# Reshaping a minibinder against ribonuclease P protein

The starting design is a helical minibinder of 90 residues, modelled against the protein component of ribonuclease P from the Cyanobacteriota/Melainabacteria group.

Target sequence: MVLEREIKAKAVVRFWRREEKREESVLLPKPERLSKASEIKATLKTRQYFSSTPLLSLVARDNARACSRLVVVTPKKLGNACKRNRIRRVICAAYCEIRHKIAKNIDLVVFPERPADDPSLAKSRKELHNCLIRAKLLCNA

Starting binder sequence: DVRELARELRRIAIQLARALRKMYASGGSDEEADESLKRIRIDLNNLNEKLEEEYDKEKDEEKKRMLKILMEYVSEMFSASKDHELKDYD

Predicted starting complex, target first:
């Protein structure tokens, strides 16, 4: 029983990391991808920046790297793997359009809050932008 | 004012504790509790903005210190509302 739980936990972690790499390699270069479980958990624990809307939440922390990094966390409640991949791709695309406005280098963890069969890039961009403004992470105009 | 903001924090903390107990009891599958946590995160975000506004305009150092304490609680409660979604990373 204990061994089975450890095996299942490791398999889930490997699956999640594999899915993140596949999605982010389409939209983000490797240095801009946040992928280590320990770093994702540390970002949530540090809680330096956070924001929430009905469509998504984010948590972020300053990093000491040359660029910001992104992960989109999509739990199974959001749908099957196909639906979750679409949500991740759309949010990643929205991030790519906005990332130049981020005032500092951050590790950013984005949590979509609602399932979506056909996620809208325009809606995702607006919500991500609003979250970043409210968290005071964007350059002021 | 600081007392009103502290009362709002306490109210949200009670709601958070209730929602987390339901979420724990269901193994993460309680949809009503999940919807409550979403509303709580929005309320925490709004409360944090109010706290920051009061902190920026407050001149009394003791009251500013209290406001910082309240902001740290809000941040901690926000993270606690999301911890269950990261369980698969361990």
């Amino acid at each position: 029983m204990v061994l089975e739980r450890e095996i299942k936990a490791k398999a889930v972690v490997r699956f999640w990391r594999r899915e993140e790499k596949r999605e982010e390699s389409v939209l983000l270069p490797k240095p801009e991808r946040l992928s280590k479980a320990s770093e994702i958990k540390a970002t949530l624990k540090t809680r330096q920046y956070f924001s929430s809307t009905p469509l998504l939440s984010l948590v972020a922390r300053d990093n000491a790297r040359a660029c910001s990094r992104l992960v989109v966390v999509t739990p199974k409640k959001l749908g099957n793997a196909c639906k979750r991949n679409r949500i991740r791709r759309v949010i990643c695309a929205a991030y790519c359009e906005i990332r130049h406005k981020i005032a500092k280098n951050i590790d950013l963890v984005v949590f979509p809050e609602r399932p979506a069969d056909d996620p809208s890039l325009a809606k995702s961009r607006k919500e991500l932008h609003n979250c970043l403004i409210r968290a005071k992470l964007l350059c002021n105009a | 004012d600081v007392r009103e903001l502290a009362r709002e924090l306490r109210r949200i903390a009670i709601q958070l504790a209730r929602a987390l107990r339901k979420m724990y009891a269901s193994g993460g599958s309680d949809e009503e509790a999940d919807e409550s946590l979403k509303r709580i995160r929005i309320d925490l975000n709004n409360l944090n903005e109010k706290l920051e506004e009061e902190y920026d305009k407050e001149k009394d150092e003791e009251k500013k210190r209290m406001l910082k304490i309240l902001m740290e609680y809000v941040s901690e409660m926000f993270s606690a509302s999301k911890d269950h979604e990261l369980k698969d990373y361990d």

The binder's second helix lies along the target's Phe50 to Pro54 and pairs charges with target Lys77, Glu113, Arg134 and Lys136. Its third helix covers target Leu44, Arg47, Phe50 and Phe111, and its tail reaches Ile40 and Val73.

Every structure, and every gain, loss or tie described here, is a computational estimate rather than a measurement. Each variant is built from the best design so far, called the reference, and compared with it. Replacements are always in the binder.

## 1. Asn45Ser

Binder Asn45 hydrogen-bonds to target Ser51 and the backbone of Ser52. The Asn45Ser variant is predicted to bind better and becomes the reference. Serine keeps the backbone bond and rests against both target serines, suggesting that a shorter side chain fits this strand more closely.

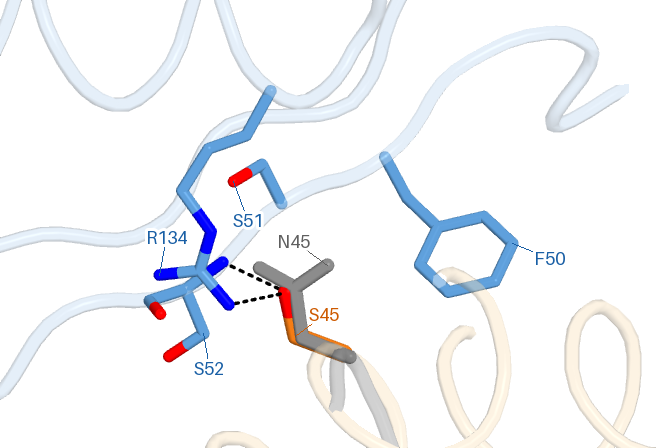
Asn45Ser beside target Ser51 and Ser52, with the old side chain gray, the new one orange and target residues blue. Throughout, dashed lines are the polar contacts of just the one model drawn; the discussion ignores those that don't recur across predictions.

## 2. Phe78Leu and Tyr89Phe

Binder Phe78 contacts target Phe50, Ser51, Ser52 and Val59, while Tyr89 touches Ile40 and Val73. Predicted affinity for the pair is severely compromised, and no reliable pose emerges. Losing either the ring at 78 or the hydroxyl at 89 could be responsible.

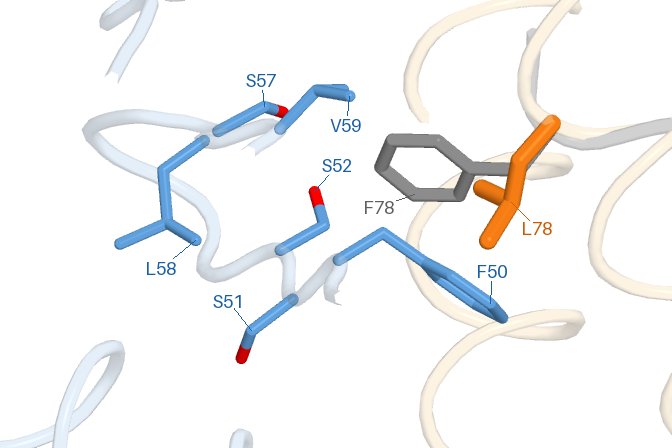
Phe78Leu, overlaid on the reference pose, near target Phe50, Ser52 and Val59.

## 3. Glu49Asp and Val74Leu

Binder Glu49 forms a salt bridge with target Arg134, and Val74 lies against Phe50. There is reason to expect that these replacements make binding much weaker. The variant has no dependable placement; a shortened acid, an enlarged hydrophobic group or both may be at fault.

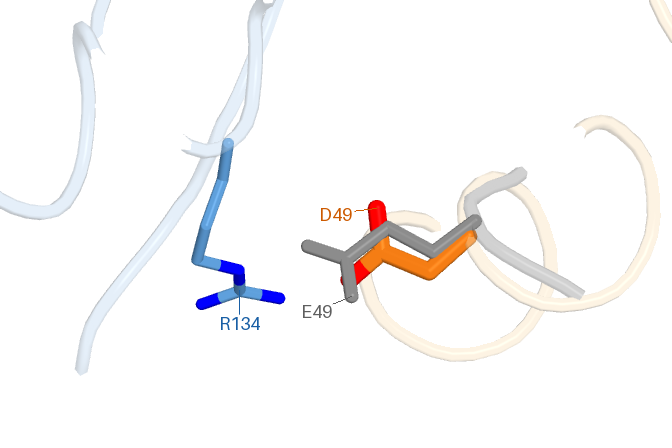
Glu49Asp, overlaid on the reference pose, beside target Arg134.

## 4. Phe78Asn

Binder Phe78 spans the target strands carrying Phe50 and Val59. Against the reference, Phe78Asn is predicted to be far weaker, with no convincing docked structure. A small polar amide is presumably a poor substitute for a broad nonpolar ring.

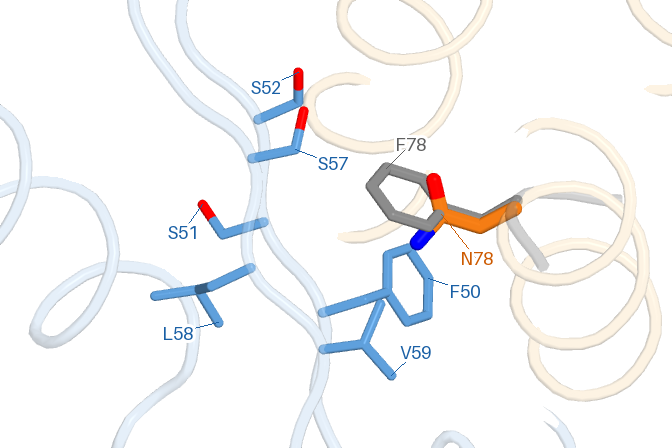
Phe78Asn, overlaid on the reference pose, near target Phe50 and Val59.

## 5. Val74Trp

Binder Val74 sits against target Phe50. With Val74Trp in place, modelled binding is much weaker than for the reference. No trustworthy pose shows why, but the bulky indole may not fit where valine does.

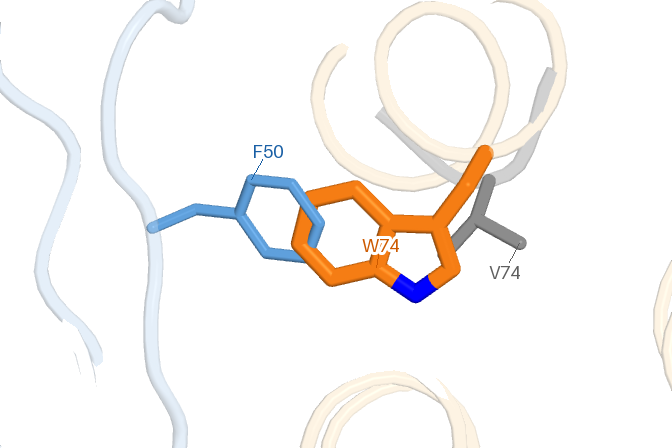
Val74Trp, overlaid on the reference pose, beside target Phe50.

## 6. Ser45Ala

Binder Ser45 touches target Ser51 and Ser52 and hydrogen-bonds to the latter's backbone. The Ser45Ala variant's predicted grip is about as tight as before, so serine stays. Alanine loses the bond but keeps the packing, which implies that small size matters more than the hydroxyl.

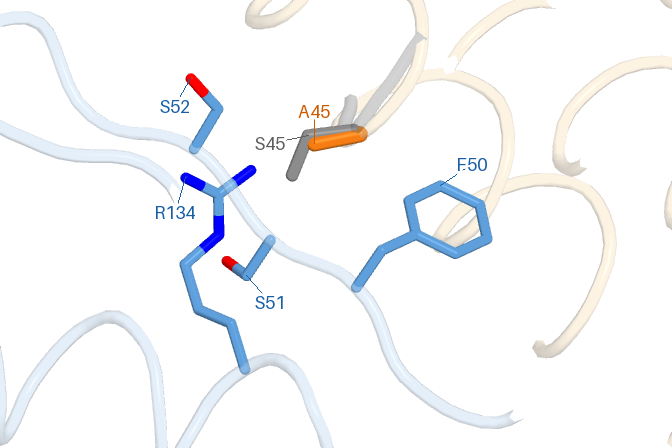
Ser45Ala beside target Ser51 and Ser52.

## 7. Ile42Thr

Binder Ile42 rests on target Ser52, Thr53 and Pro54. The Ile42Thr variant is predicted to bind worse. Threonine only grazes these residues, probably because it is too short and polar to cover the patch.

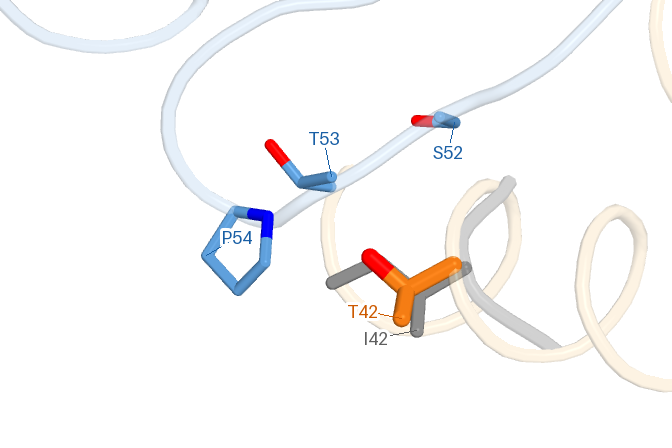
Ile42Thr beside target Ser52, Thr53 and Pro54.

## 8. Lys38Glu

Binder Lys38 lies against target Glu113 and hydrogen-bonds to its backbone, close to the like charge of Arg114. Predicted affinity for Lys38Glu is reduced. Glutamate loses the hydrogen bond and gains a salt bridge to Arg114, but binder Glu35 gives up its own bridge to that arginine. The exchange may gain little while placing an acid against Glu113.

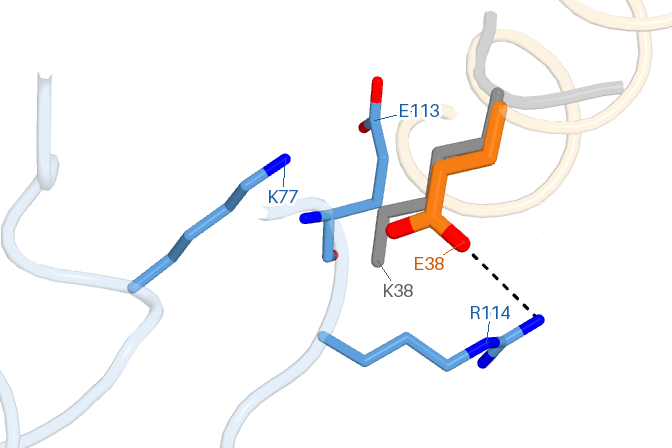
Lys38Glu near target Lys77, Glu113 and Arg114.

## 9. Asp90Gln

Asp90, the binder's last residue, has no persistent contact with the target. Asp90Gln is expected to strengthen binding, and this variant becomes the reference. Glutamine makes no lasting contact either, so the contacts leave the gain unexplained.

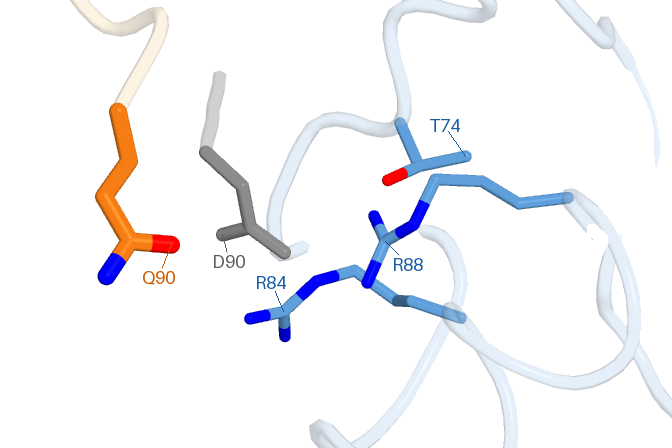
Asp90Gln with target Thr74, Arg84 and Arg88.

## 10. Glu49Lys and Glu72Gln

Binder Glu49 and Glu72 form salt bridges with target Arg134 and Arg47, respectively. Compared with the reference, the double variant is predicted to be weaker. Lys49 brings a positive charge near Arg134, Gln72 has no stable partner, and binder Ser79 loses its hydrogen bond to target Leu44. The lost charge pairs are a likely cause, though their shares cannot be separated.

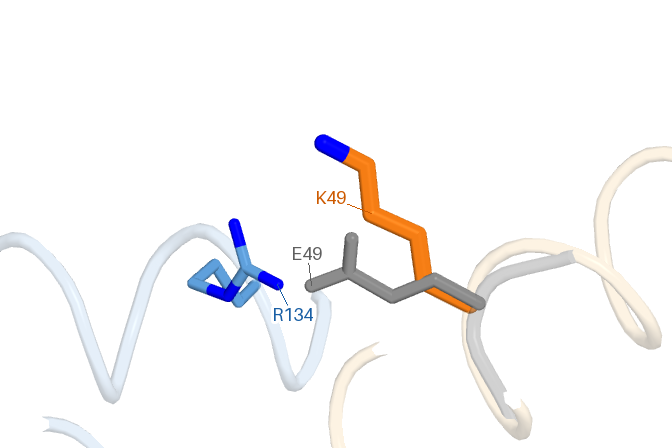
Glu49Lys beside target Arg134.

## 11. Glu85Met

Binder Glu85 pairs with target Lys77 while lying near the like charge of Glu113. With Glu85Met in place, computed binding is far weaker and the pose becomes uncertain. The attraction to Lys77 apparently outweighs any repulsion from Glu113.

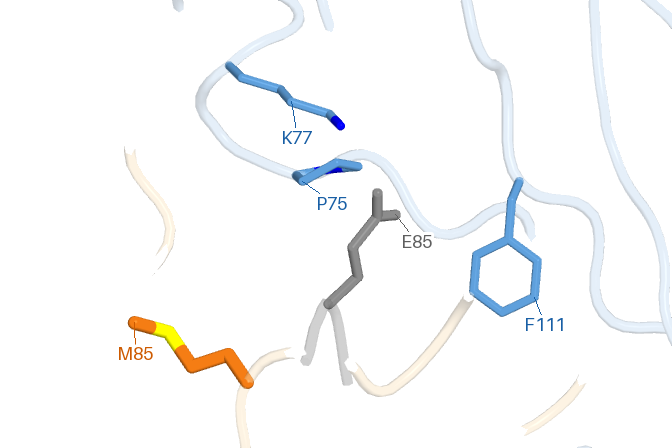
Glu85Met, overlaid on the reference pose, near target Pro75, Lys77 and Phe111.

## 12. Ile42Gln

Binder Ile42 covers target Ser52 through Pro54. The Ile42Gln variant's modelled grip is much looser than before. Glutamine reaches Thr53 and Pro54 but not Ser52, and binder Leu86 slips off target Leu44. Together with the threonine result, this points to a need for nonpolar bulk at 42.

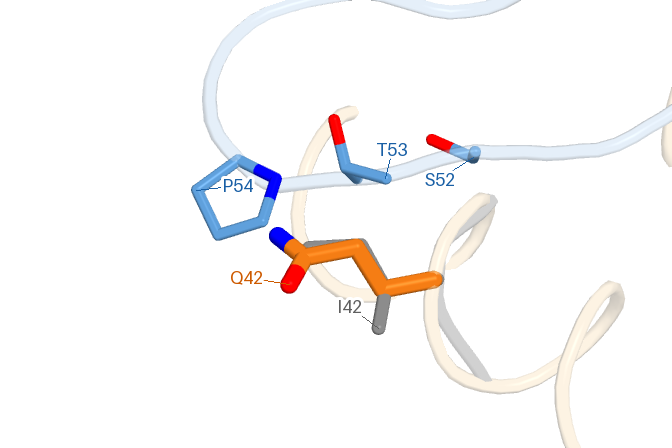
Ile42Gln beside target Ser52, Thr53 and Pro54.

## 13. Phe78Ile

The ring of binder Phe78 meets target Phe50 through Ser52, and Val59. The Phe78Ile variant is predicted to bind far worse and finds no secure position. Hydrophobicity alone seems insufficient, since a branched chain cannot reproduce the ring's flat face and reach.

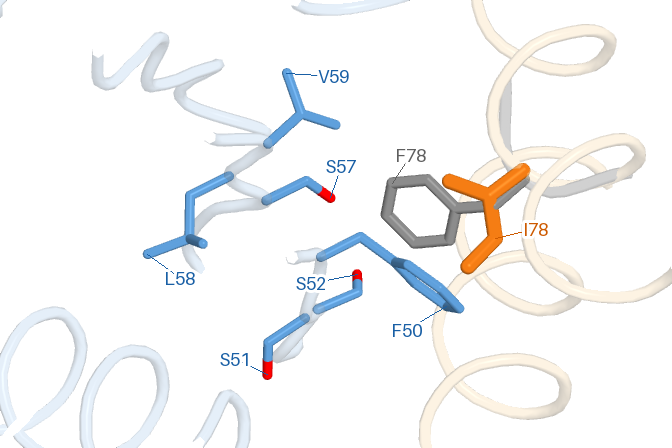
Phe78Ile, overlaid on the reference pose, near target Phe50, Ser52 and Val59.

## 14. Ser45Asn

In the current reference, binder Ser45 touches and hydrogen-bonds to both target Ser51 and Ser52. Predicted affinity for the reversion Ser45Asn is lower. Asparagine keeps those bonds but no longer packs against Ser52, and binder Asp56 loses a salt bridge to target Lys136. Again, the site appears to prefer a small residue.

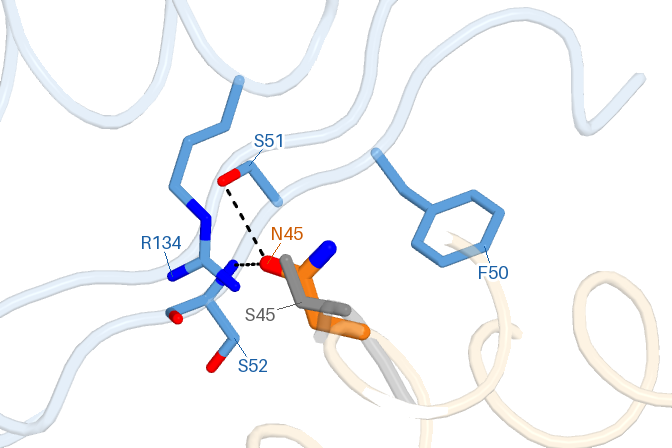
Ser45Asn beside target Ser51 and Ser52.

## 15. Glu49Asp and Phe78Ala

Binder Glu49 pairs with target Arg134, and Phe78 occupies the surface between Phe50 and Val59. These replacements are expected to weaken binding greatly, and they yield no credible pose. Given the single replacements at 78, losing the ring could suffice, so the effect of Asp49 remains unknown.

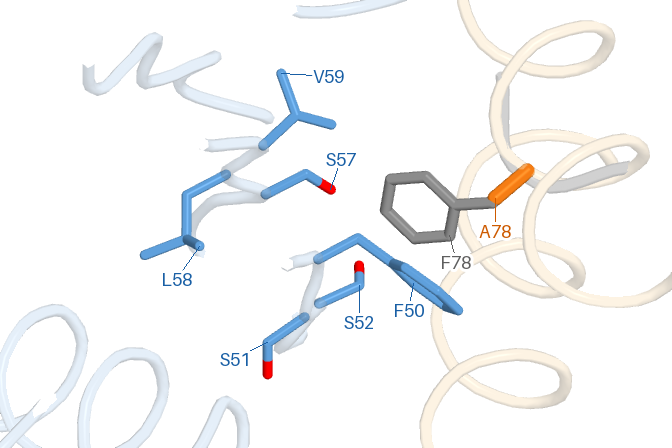
Phe78Ala, overlaid on the reference pose, near target Phe50 and Val59.

## 16. Lys38Pro

Binder Lys38 touches target Glu113 and donates a hydrogen bond to its backbone. Lys38Pro and the reference are roughly equivalent in predicted binding, so lysine stays. Proline keeps the contact without the bond. Elsewhere, binder Glu85 gains contact with target Pro75, while Ser75 and Glu76 loosen from target Arg47. The lysine's bond thus seems dispensable, and the earlier penalty for glutamate more likely reflects its charge.

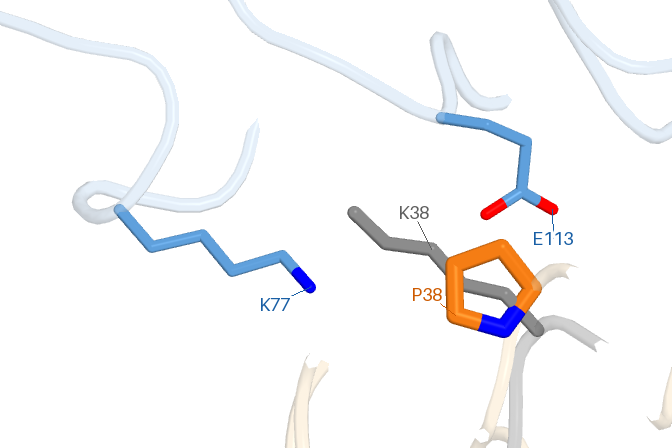
Lys38Pro near target Lys77 and Glu113.

## 17. Asn48Asp

Binder Asn48 lies against target Phe50. With Asn48Asp in place, binding is predicted to be much weaker, and no well-defined complex results. The two side chains are nearly the same shape, so the likely cost is burying a negative charge against an aromatic ring.

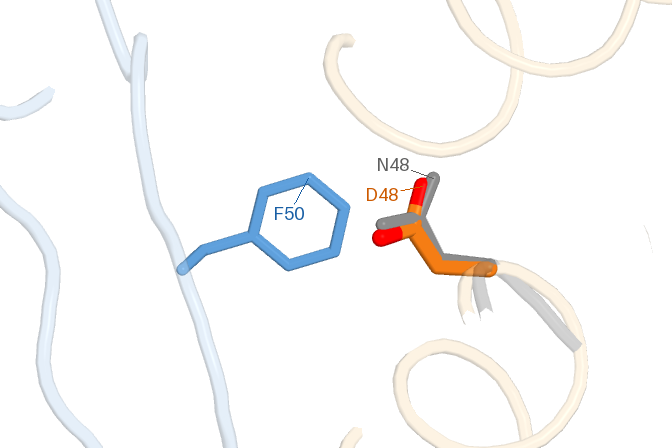
Asn48Asp, overlaid on the reference pose, beside target Phe50.

## 18. Ser75Gly

Binder Ser75 touches target Arg47 and Phe50 and hydrogen-bonds to Arg47 through both side chain and backbone. The Ser75Gly variant's predicted grip is far tighter than before, making it the reference.

Glycine retains only the backbone bond, and binder Glu76 leaves Arg47. However, binder Glu72 gains a backbone bond to Arg47, Leu86 reaches target Ile40, and Tyr89 reaches Ala37. Removing the side chain may let the whole helix settle more closely.

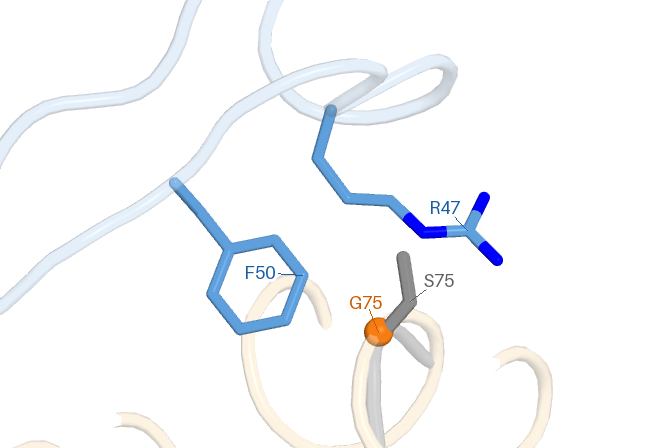
Ser75Gly beside target Arg47 and Phe50.

## 19. Lys82Ile and Asp83Leu

Binder Lys82 contacts target Leu44 and Phe111 and forms a salt bridge with Glu113, while Asp83 only brushes Leu44. The double variant is predicted to bind better and becomes the reference.

Ile82 keeps the nonpolar contacts, Leu83 packs against Leu44, and binder Glu85 gains contact with Phe111. The salt bridge disappears, as do the backbone bonds from binder 72 and 75 to Arg47 and Tyr89's contact with Ala37. Better hydrophobic coverage plausibly outweighs these losses, though neither replacement can be credited alone.

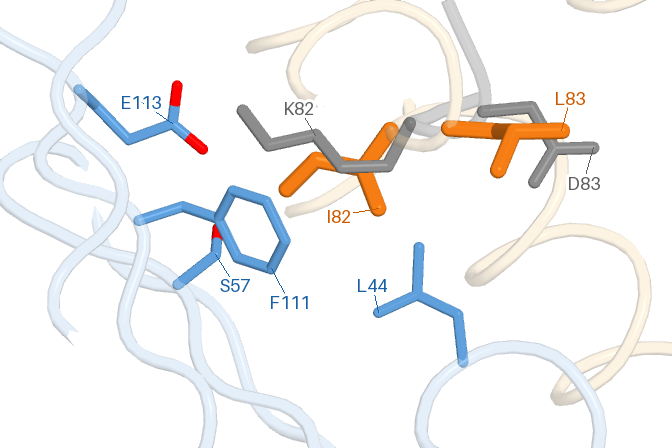
Lys82Ile and Asp83Leu near target Leu44, Phe111 and Glu113.

## The final design

The best design carries Asn45Ser, Ser75Gly, Lys82Ile, Asp83Leu and Asp90Gln. It is predicted to bind far better than the starting design, with a confidently modelled interface.

Final binder sequence: DVRELARELRRIAIQLARALRKMYASGGSDEEADESLKRIRIDLSNLNEKLEEEYDKEKDEEKKRMLKILMEYVGEMFSASILHELKDYQ

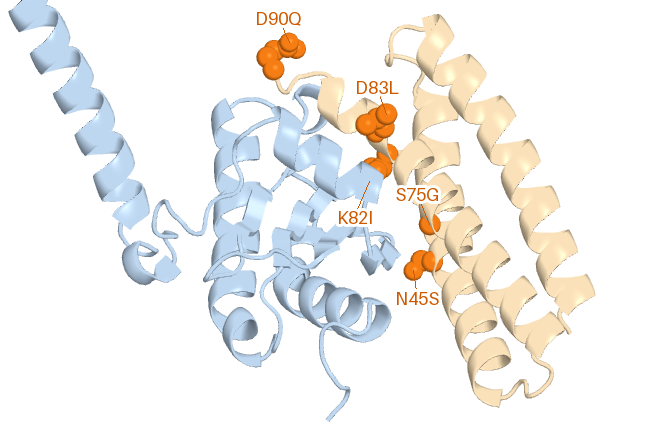
The final complex, with the target pale blue, the binder pale orange and side chains that differ from the start as orange spheres.

## What this target wants from a binder

The predictions favor a closely fitted center around target Phe50, with an aromatic ring at binder position 78, a compact valine at 74 and a neutral amide at 48. They favor isoleucine at 42 against target Ser52 to Pro54, a small residue at 45 and glycine at 75. The patch around target Leu44 and Phe111 suits nonpolar residues at 82 and 83, tested only together and flanked by binder Leu86.

Around this center, the predictions favor glutamate at 85 facing target Lys77 and, on joint evidence, glutamates at 49 and 72 facing Arg134 and Arg47. Glutamine at 90 is preferred to aspartate for reasons that remain unclear. The changes to avoid are losing the ring at 78, great bulk at 74, polar residues at 42, acids at 38 or 48, and removing the acids that meet the target's basic side chains.